Mutating a minibinder against a cupin type-2 domain-containing protein

The target was a cupin type-2 domain-containing protein from unclassified Acidobacteriota, possibly a single domain of it: MVDVTIKRFDELESYHGQFLYASRGLGVTAWGMNVLKLPPNWPDYPDHDHAKEGQEEAYVVLQGRARLSAGGESWDLVPGTLVRVGANQKRKIVPGPEGVTILALGGTPGKAYEPPTRSKSAK

The starting binder had 90 residues: GKVKKLKKLIEDLYEELNDEEAFVFADLLDKFKKKAKKDPKNAVKYFKEVLDKFEKRFGKDFKGLEAIEKFVNSHSDKKAKKLILEALGV

Co-folded model of the target and the binder:
């Protein structure tokens, strides 16, 4: 039996096709993985950090453009941009006028990713 | 003032949320802003619908959500409408 799972974005569970539950859909337990499709002119995606979880994040811009801000600095993100954000760093991503699609990855620094507490699907 | 208090309560809620929860709440607020722009007299109703939909979707208690509900409910509908519209830039 082959231990390979392949899914296209449209085969993933999602919130309105905009927040795609990629790690759940693939059965990945070693890290968190979601695809975010922020629509054009989306109002501020709020500043946040992952200090409670101790979760380091990486972002990969897949399509579109965005502006990242953190600690009083900001950067333009274009397709192919890789970002790492420490767990305690508050950050905000603002999509450009054509929107942005971002692969978001999360894990605990220096450890293998621990599976999340089981969450129940809402019906 | 009261507007700044409501803004702070919303910021506090976001700090409580994980990525999915924050994404959903932000989406619900964006839809609220569009509805309230077209029909501001019903802004309090629409805002309370955001809070109710959010709570029902995740089926858990959020301290920040409760605080927002209490703050809004501590004002007359007329005053709550003004605060909500101003705090959210409608």
């Amino acid at each position: 039996m082959v231990d390979v799972t392949i899914k296209r974005f449209d085969e993933l569970e999602s919130y309105h096709g905009q927040f795609l539950y990629a790690s759940r859909g693939l059965g990945v337990t070693a890290w968190g993985m979601n695809v975010l499709k922020l629509p054009p002119n989306w109002p501020d995606y709020p500043d946040h950090d992952h200090a409670k979880e101790g979760q380091e994040e990486a972002y990969v811009v897949l399509q579109g453009r965005a502006r990242l801000s953190a600690g009083g600095e900001s950067w333009d993100l274009v397709p192919g941009t890789l970002v790492r954000v420490g767990a305690n760093q508050k950050r905000k991503i603002v999509p450009g006028p054509e929107g942005v699609t971002i692969l978001a990855l999360g894990g605990t620094p220096g450890k293998a990713y621990e599976p999340p507490t089981r969450s129940k699907s809402a019906k | 003032g009261k507007v700044k208090k409501l803004k702070k309560l919303i910021e506090d809620l976001y700090e409580e949320l994980n990525d999915e929860e924050a994404f959903v709440f932000a989406d619900l607020l964006d839809k609220f802003k569009k509805k309230a722009k077209k029909d501001p007299k019903n802004a309090v109703k629409y805002f309370k619908e955001v809070l109710d939909k959010f709570e029902k979707r995740f089926g858990k208690d959020f301290k920040g959500l409760e605080a927002i509900e209490k703050f809004v409910n501590s004002h007359s509908d007329k005053k709550a409408k003004k605060l909500i519209l101003e705090a959210l830039g409608v």

The site combined an aromatic surface (target Y15, F19, Y21, W42 and Y45) with polar residues such as target D44, H48 and H50. The binder met it mainly through helix 2, flanked by helices 1 and 3. All structures and outcomes here were computed, not measured. Each candidate was made by mutating the incumbent, the best binder so far, and was compared with it.

1. D19E/E55K changed helices 2 and 3. Binder D19 had touched target F19 and hydrogen-bonded to target Y45, H48 and H50; binder E55 had no lasting contact. With these mutations, the complex was predicted to be about as stable as before, and the starting design stayed. Binder E19 lost the hydrogen bonds and remained near the like charge of target E57, while binder K55 found no partner. The contacts did not explain why the loss cost so little.

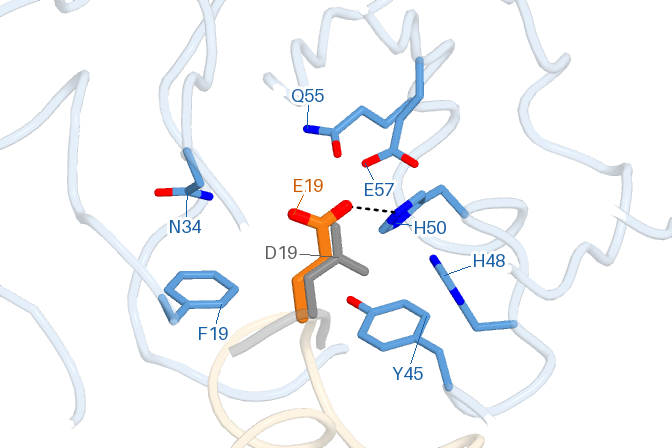
D19E is shown with the old side chain gray, the new one orange, and target residues including F19, H48, H50 and E57 blue. Each close-up shows one of several predicted models, with close polar atoms joined by dashes; only those that persist from model to model count as bonds in the text.

2. D30S replaced a helix 2 aspartate that had rested against target P43. The model suggested higher affinity, and this candidate became the incumbent. Binder S30 hydrogen-bonded to target W42 and D44, and binder K33 gained a salt bridge to that same aspartate. A small, neutral hydroxyl probably suited this acidic spot better than another negative charge.

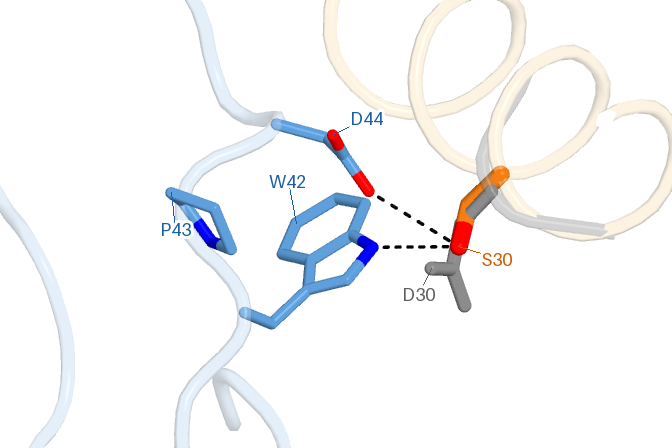
D30S is shown beside target W42, P43 and D44.

3. A22I/K63E enlarged a helix 2 alanine that had touched target P46 and reversed a helix 4 charge with no regular partner. The complex was predicted to form more readily, so both mutations were carried forward. Binder I22 reached target Y45, P46 and H48, while binder E63 stayed out of contact. Binder D19, E20 and F23 gained contacts with target Q55, R24 and L36, respectively. Fuller packing by isoleucine was plausible, although neither mutation was tested alone.

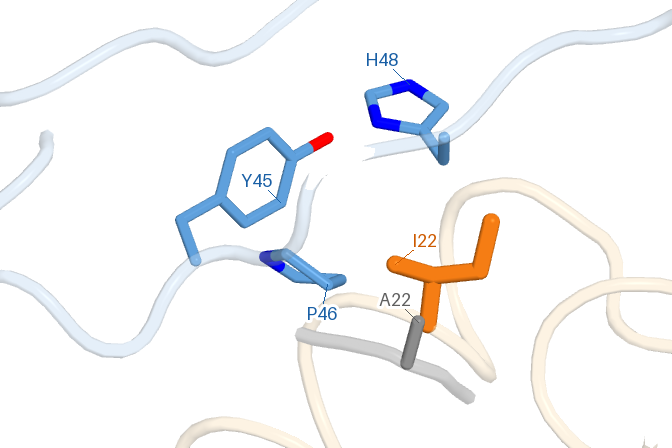
A22I is shown beside target Y45, P46 and H48.

4. E20L/K60F replaced a helix 2 glutamate that had lain against target F19 and Y21, hydrogen-bonding to the latter and pairing with target R24, and a loop lysine that had grazed target K120. With this pair, the modelled complex was far less stable, and the incumbent stayed. Binder L20 kept the packing but neither polar interaction, and binder F60 made no lasting contact. Losing the carboxylate may have contributed.

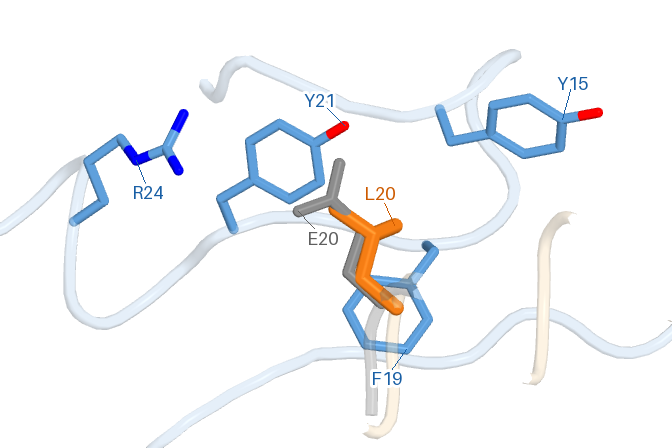
E20L is shown with target Y15, F19, Y21 and R24.

5. R57Y/F58E altered helix 3, where binder R57 had touched target Y15 and hydrogen-bonded to target Y21, and binder F58 had brushed target R118 and S119. The model suggested lower affinity, and the candidate was dropped. Binder Y57 kept only the contact with target Y15, and binder E58 had none. Either the lost hydrogen bond or the removal of a hydrophobic ring could have mattered.

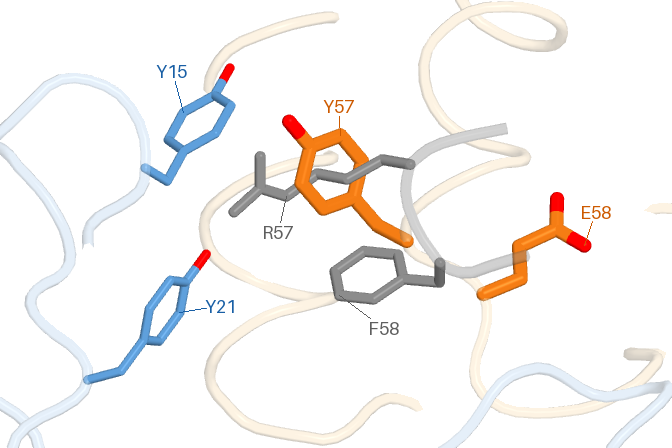
R57Y/F58E is shown with target Y15 and Y21, the old binder overlaid on the new pose.

6. Y14R/E20Q changed a helix 1 tyrosine lying against target P46 and the glutamate paired with target R24. The complex was predicted to form far less readily, and neither mutation was kept. Binder R14 lost touch with the target. Binder Q20 retained its packing and the hydrogen bond to target Y21, but a neutral amide could not form the salt bridge. Both losses may have counted.

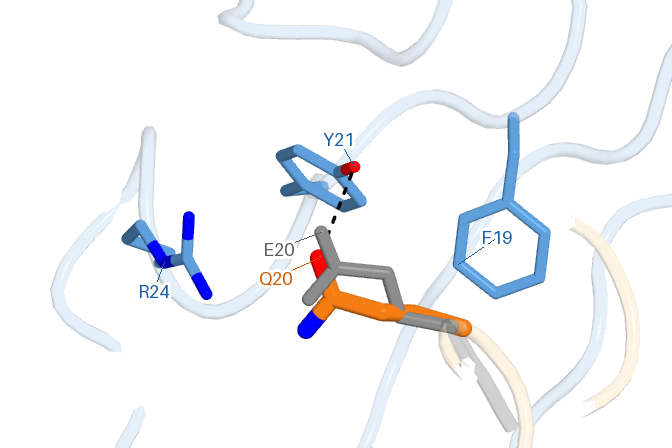
E20Q is shown with target F19, Y21 and R24.

7. E20S changed only the glutamate that had contacted target F19, Y21 and R24. With serine there, the computed complex was less stable, so the incumbent remained. Binder S20 still touched both rings and hydrogen-bonded to target Y21, but the salt bridge was gone. This suggested that glutamate's charge or reach supplied something that a hydrogen bond alone did not.

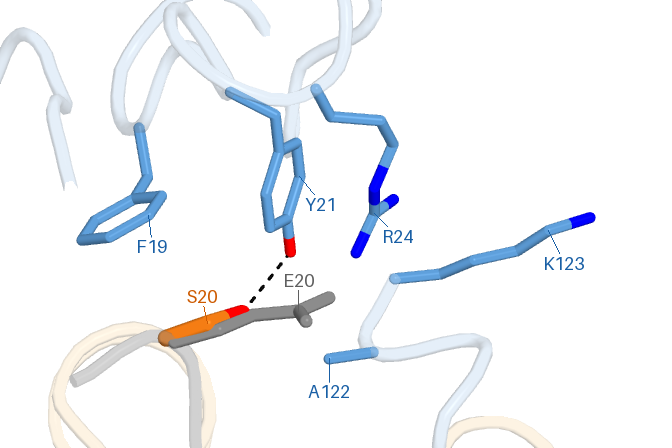
E20S is shown with target residues including F19, Y21 and R24.

8. E20H/I22G replaced that glutamate along with the isoleucine nestled against target Y45, P46 and H48. The model put affinity far lower, and the candidate was set aside. Binder H20 kept the hydrogen bond to target Y21 without the salt bridge, and binder G22 only skimmed target Y45. Beyond the lost charge, glycine removed packing and may have loosened helix 2.

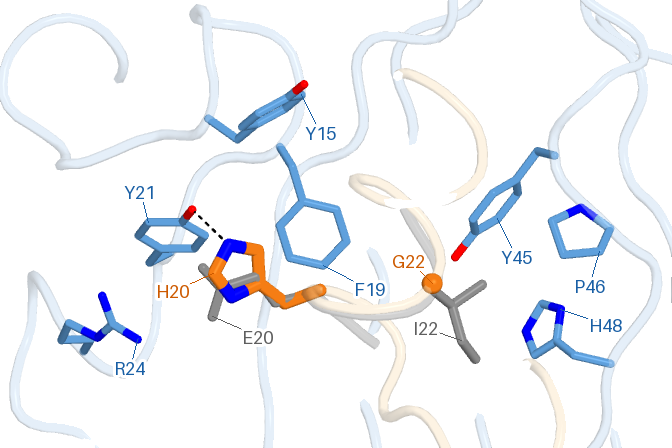
E20H/I22G is shown with target residues including Y21, R24, Y45, P46 and H48.

9. E15D/K33M altered two salt-bridging residues: binder E15 in helix 1 had paired with target K90, and binder K33 in helix 2 with target D44. The complex was expected to form far less readily, and the incumbent stayed. Binder D15 kept its bridge and hydrogen-bonded to the backbone of target D49, but sat near that residue's negative charge. Binder M33 lost contact, and the binder shifted on the target. Repulsion, a lost anchor or both may have been responsible.

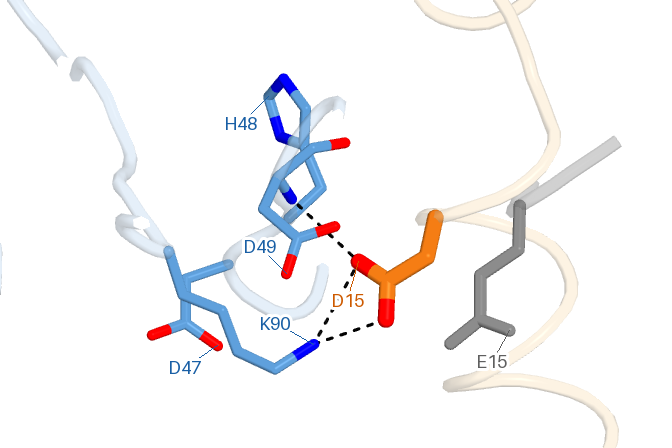
E15D is shown with target D47, H48, D49 and K90.

10. L28Y/F58I changed two peripheral residues: binder L28 in helix 2 had grazed target Y15, and binder F58 had grazed target R118 and S119. With both mutations, the predicted complex was less stable, and neither was retained. Binder Y28 settled against target Y15, but binder I58 made no lasting contact and binder I22 lost target Y45. The new packing perhaps came at the expense of the existing fit.

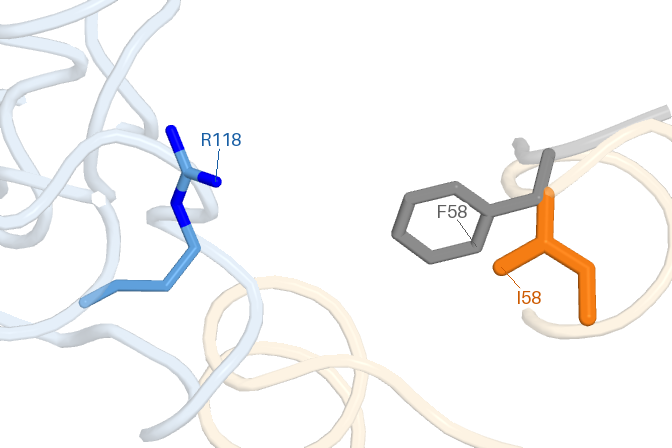
F58I is shown with target R118.

11. V24I/K33A changed a helix 2 valine resting on target Y15 and the lysine paired with target D44. The model suggested far lower affinity, leaving the incumbent in place. Binder I24 still touched target Y15, whereas binder A33 had no partner. As in candidate 9, binder I22 lost target P46, hinting that the lysine helped hold helix 2 in position.

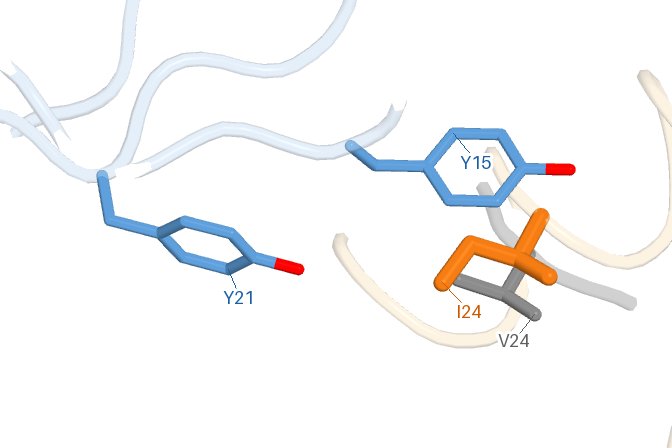
V24I is shown with target Y15 and Y21.

12. K33Q/D61V replaced the same partner of target D44 and a loop aspartate without a regular contact. The complex was predicted to form far less readily, and the candidate was discarded. Neither new residue engaged the target, and the binder moved. Polar glutamine apparently could not stand in for a positive charge, although every mutation of binder K33 had come with a second change.

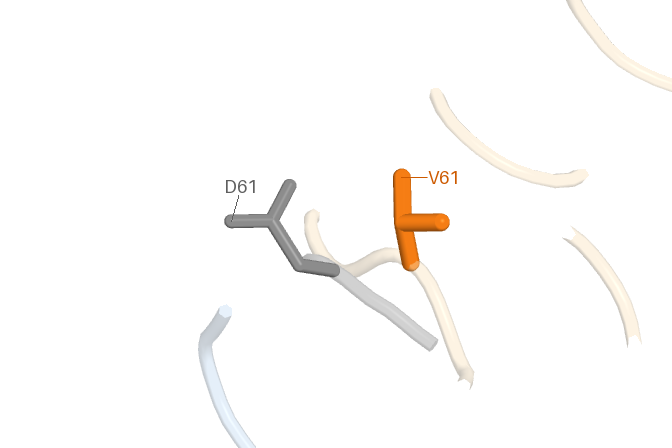
D61V is shown with the old binder overlaid on the new pose and no target residue near enough to draw.

13. E15S/H75K replaced the glutamate paired with target K90 and a loop histidine with no lasting contact. With these mutations, the modelled complex was more stable, and the candidate became the incumbent. Binder S15 only brushed target K52, and binder K75 had no partner, so their contacts did not explain the gain. Binder E20 also lost its bridge to target R24, suggesting that this particular pairing was dispensable.

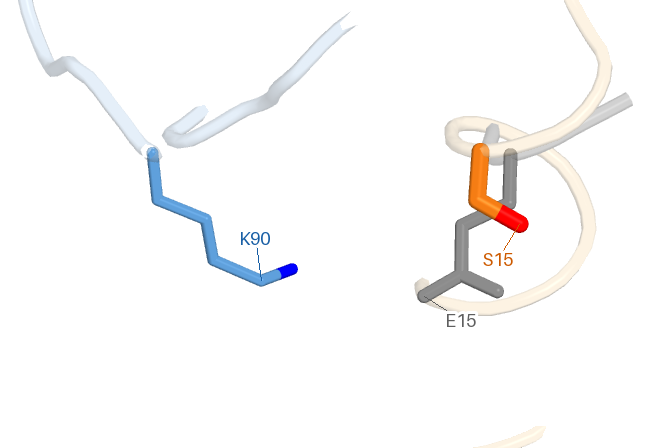
E15S is shown with target K90.

14. Y14H/L28M changed the tyrosine lying on target P46 and the leucine grazing target Y15. The model indicated lower affinity, and neither mutation was kept. Binder H14 touched target P46 and H48 and made a backbone hydrogen bond with target D49, while binder M28 remained marginal. These added contacts left the decline unexplained.

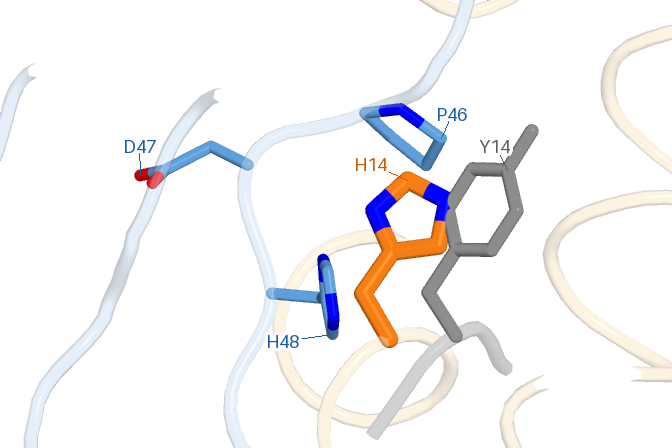
Y14H is shown with target P46, D47 and H48.

15. K31R replaced a helix 2 lysine that had hydrogen-bonded to target H16. The complex was predicted to form less readily, so the lysine stayed. Binder R31 made only glancing contact with that histidine. Because the charge was unchanged, the broader guanidinium group probably fitted the local geometry less well.

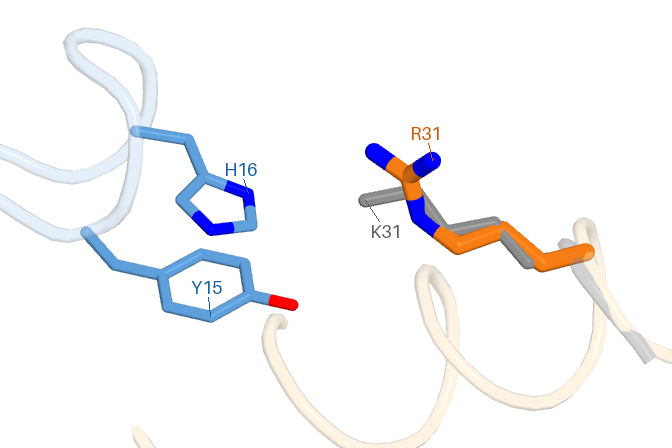
K31R is shown with target Y15 and H16.

16. N18T/F23M changed a loop asparagine that had brushed target P116 and R118, and a helix 2 phenylalanine surrounded by target Y15, Q18, F19, L36, L38, W42 and Y45. With this pair, the computed complex was about as stable as before, and the incumbent remained. Binder M23 kept all those neighbours except target Y15, and binder T18 rested on target P116. Flexible, hydrophobic methionine seemed able to fill the pocket, though threonine could have offset a loss.

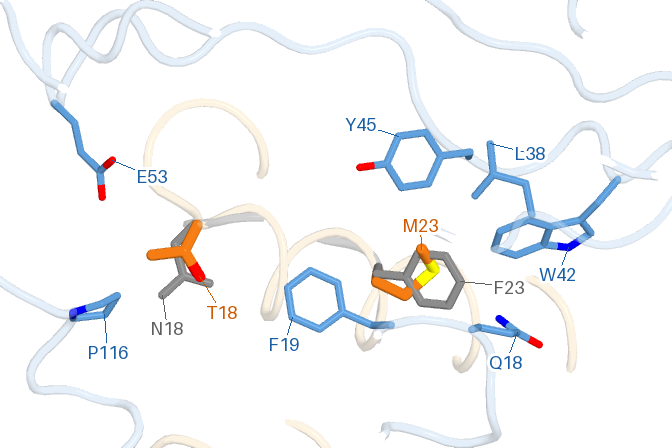
N18T/F23M is shown with target residues including F19, L38, W42, Y45 and P116.

17. V24A/R57G trimmed the valine on target Y15 and the arginine that had hydrogen-bonded to target Y21 and, backbone to backbone, to target K120. The model suggested lower affinity, and the candidate was dropped. Binder A24 still touched target Y15, but binder G57 lost contact. The missing bonds, or glycine's flexibility within helix 3, may have contributed.

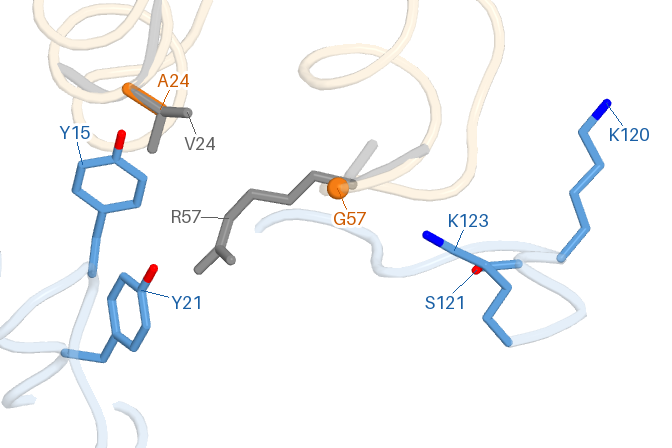
V24A/R57G is shown with target residues including Y15, Y21 and K120.

18. E20M/V24M replaced the glutamate hydrogen-bonded to target Y21 and the valine against target Y15. The complex was expected to form less readily, and the incumbent stayed. Both methionines lay against the aromatic surface, but target Y21 lost its hydrogen bonds to binder positions 20 and 57. Hydrophobic packing apparently did not make up for the charge and polar contacts.

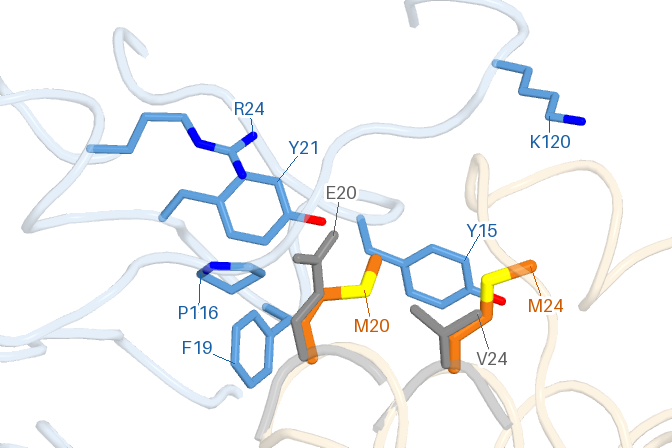
E20M/V24M is shown with target residues including Y15, F19, Y21 and R24.

The best design was candidate 13, carrying E15S/A22I/D30S/K63E/H75K. It was predicted to bind far better than the starting design, with a confidently modelled interface.

Its sequence was: GKVKKLKKLIEDLYSELNDEEIFVFADLLSKFKKKAKKDPKNAVKYFKEVLDKFEKRFGKDFEGLEAIEKFVNSKSDKKAKKLILEALGV

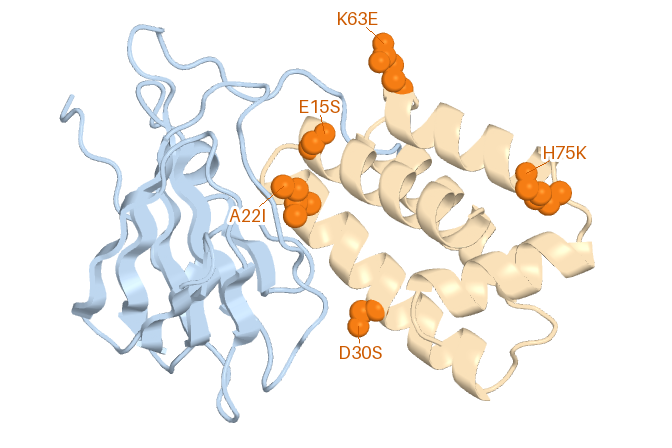
The final complex is shown with the target pale blue, the binder pale orange and the side chains that differ from the start as orange spheres.

The predictions favored an interface carried by binder helix 2, with hydrophobic side chains at its centre. Binder F23 filled the largely aromatic pocket, where methionine also appeared tolerable. Binder I22 covered target Y45, P46 and H48, and binder V24 rested on target Y15. On the flanks, the favored designs kept binder Y14 against target P46 and binder R57 bonded to target Y21.

Around that centre, the predictions favored specific polar groups on the binder: serine at 30 for target W42 and D44, lysine at 31 for target H16, and glutamate at 20 beside target Y21. Single mutations supported each of these. Lysine at binder position 33, facing target D44, was supported consistently, but only by paired mutations. The predictions argued against placing an acid at binder position 30, neutralizing positions 20 or 33, or putting glycine at helical contact positions, and added contacts alone were no assurance of better predicted binding.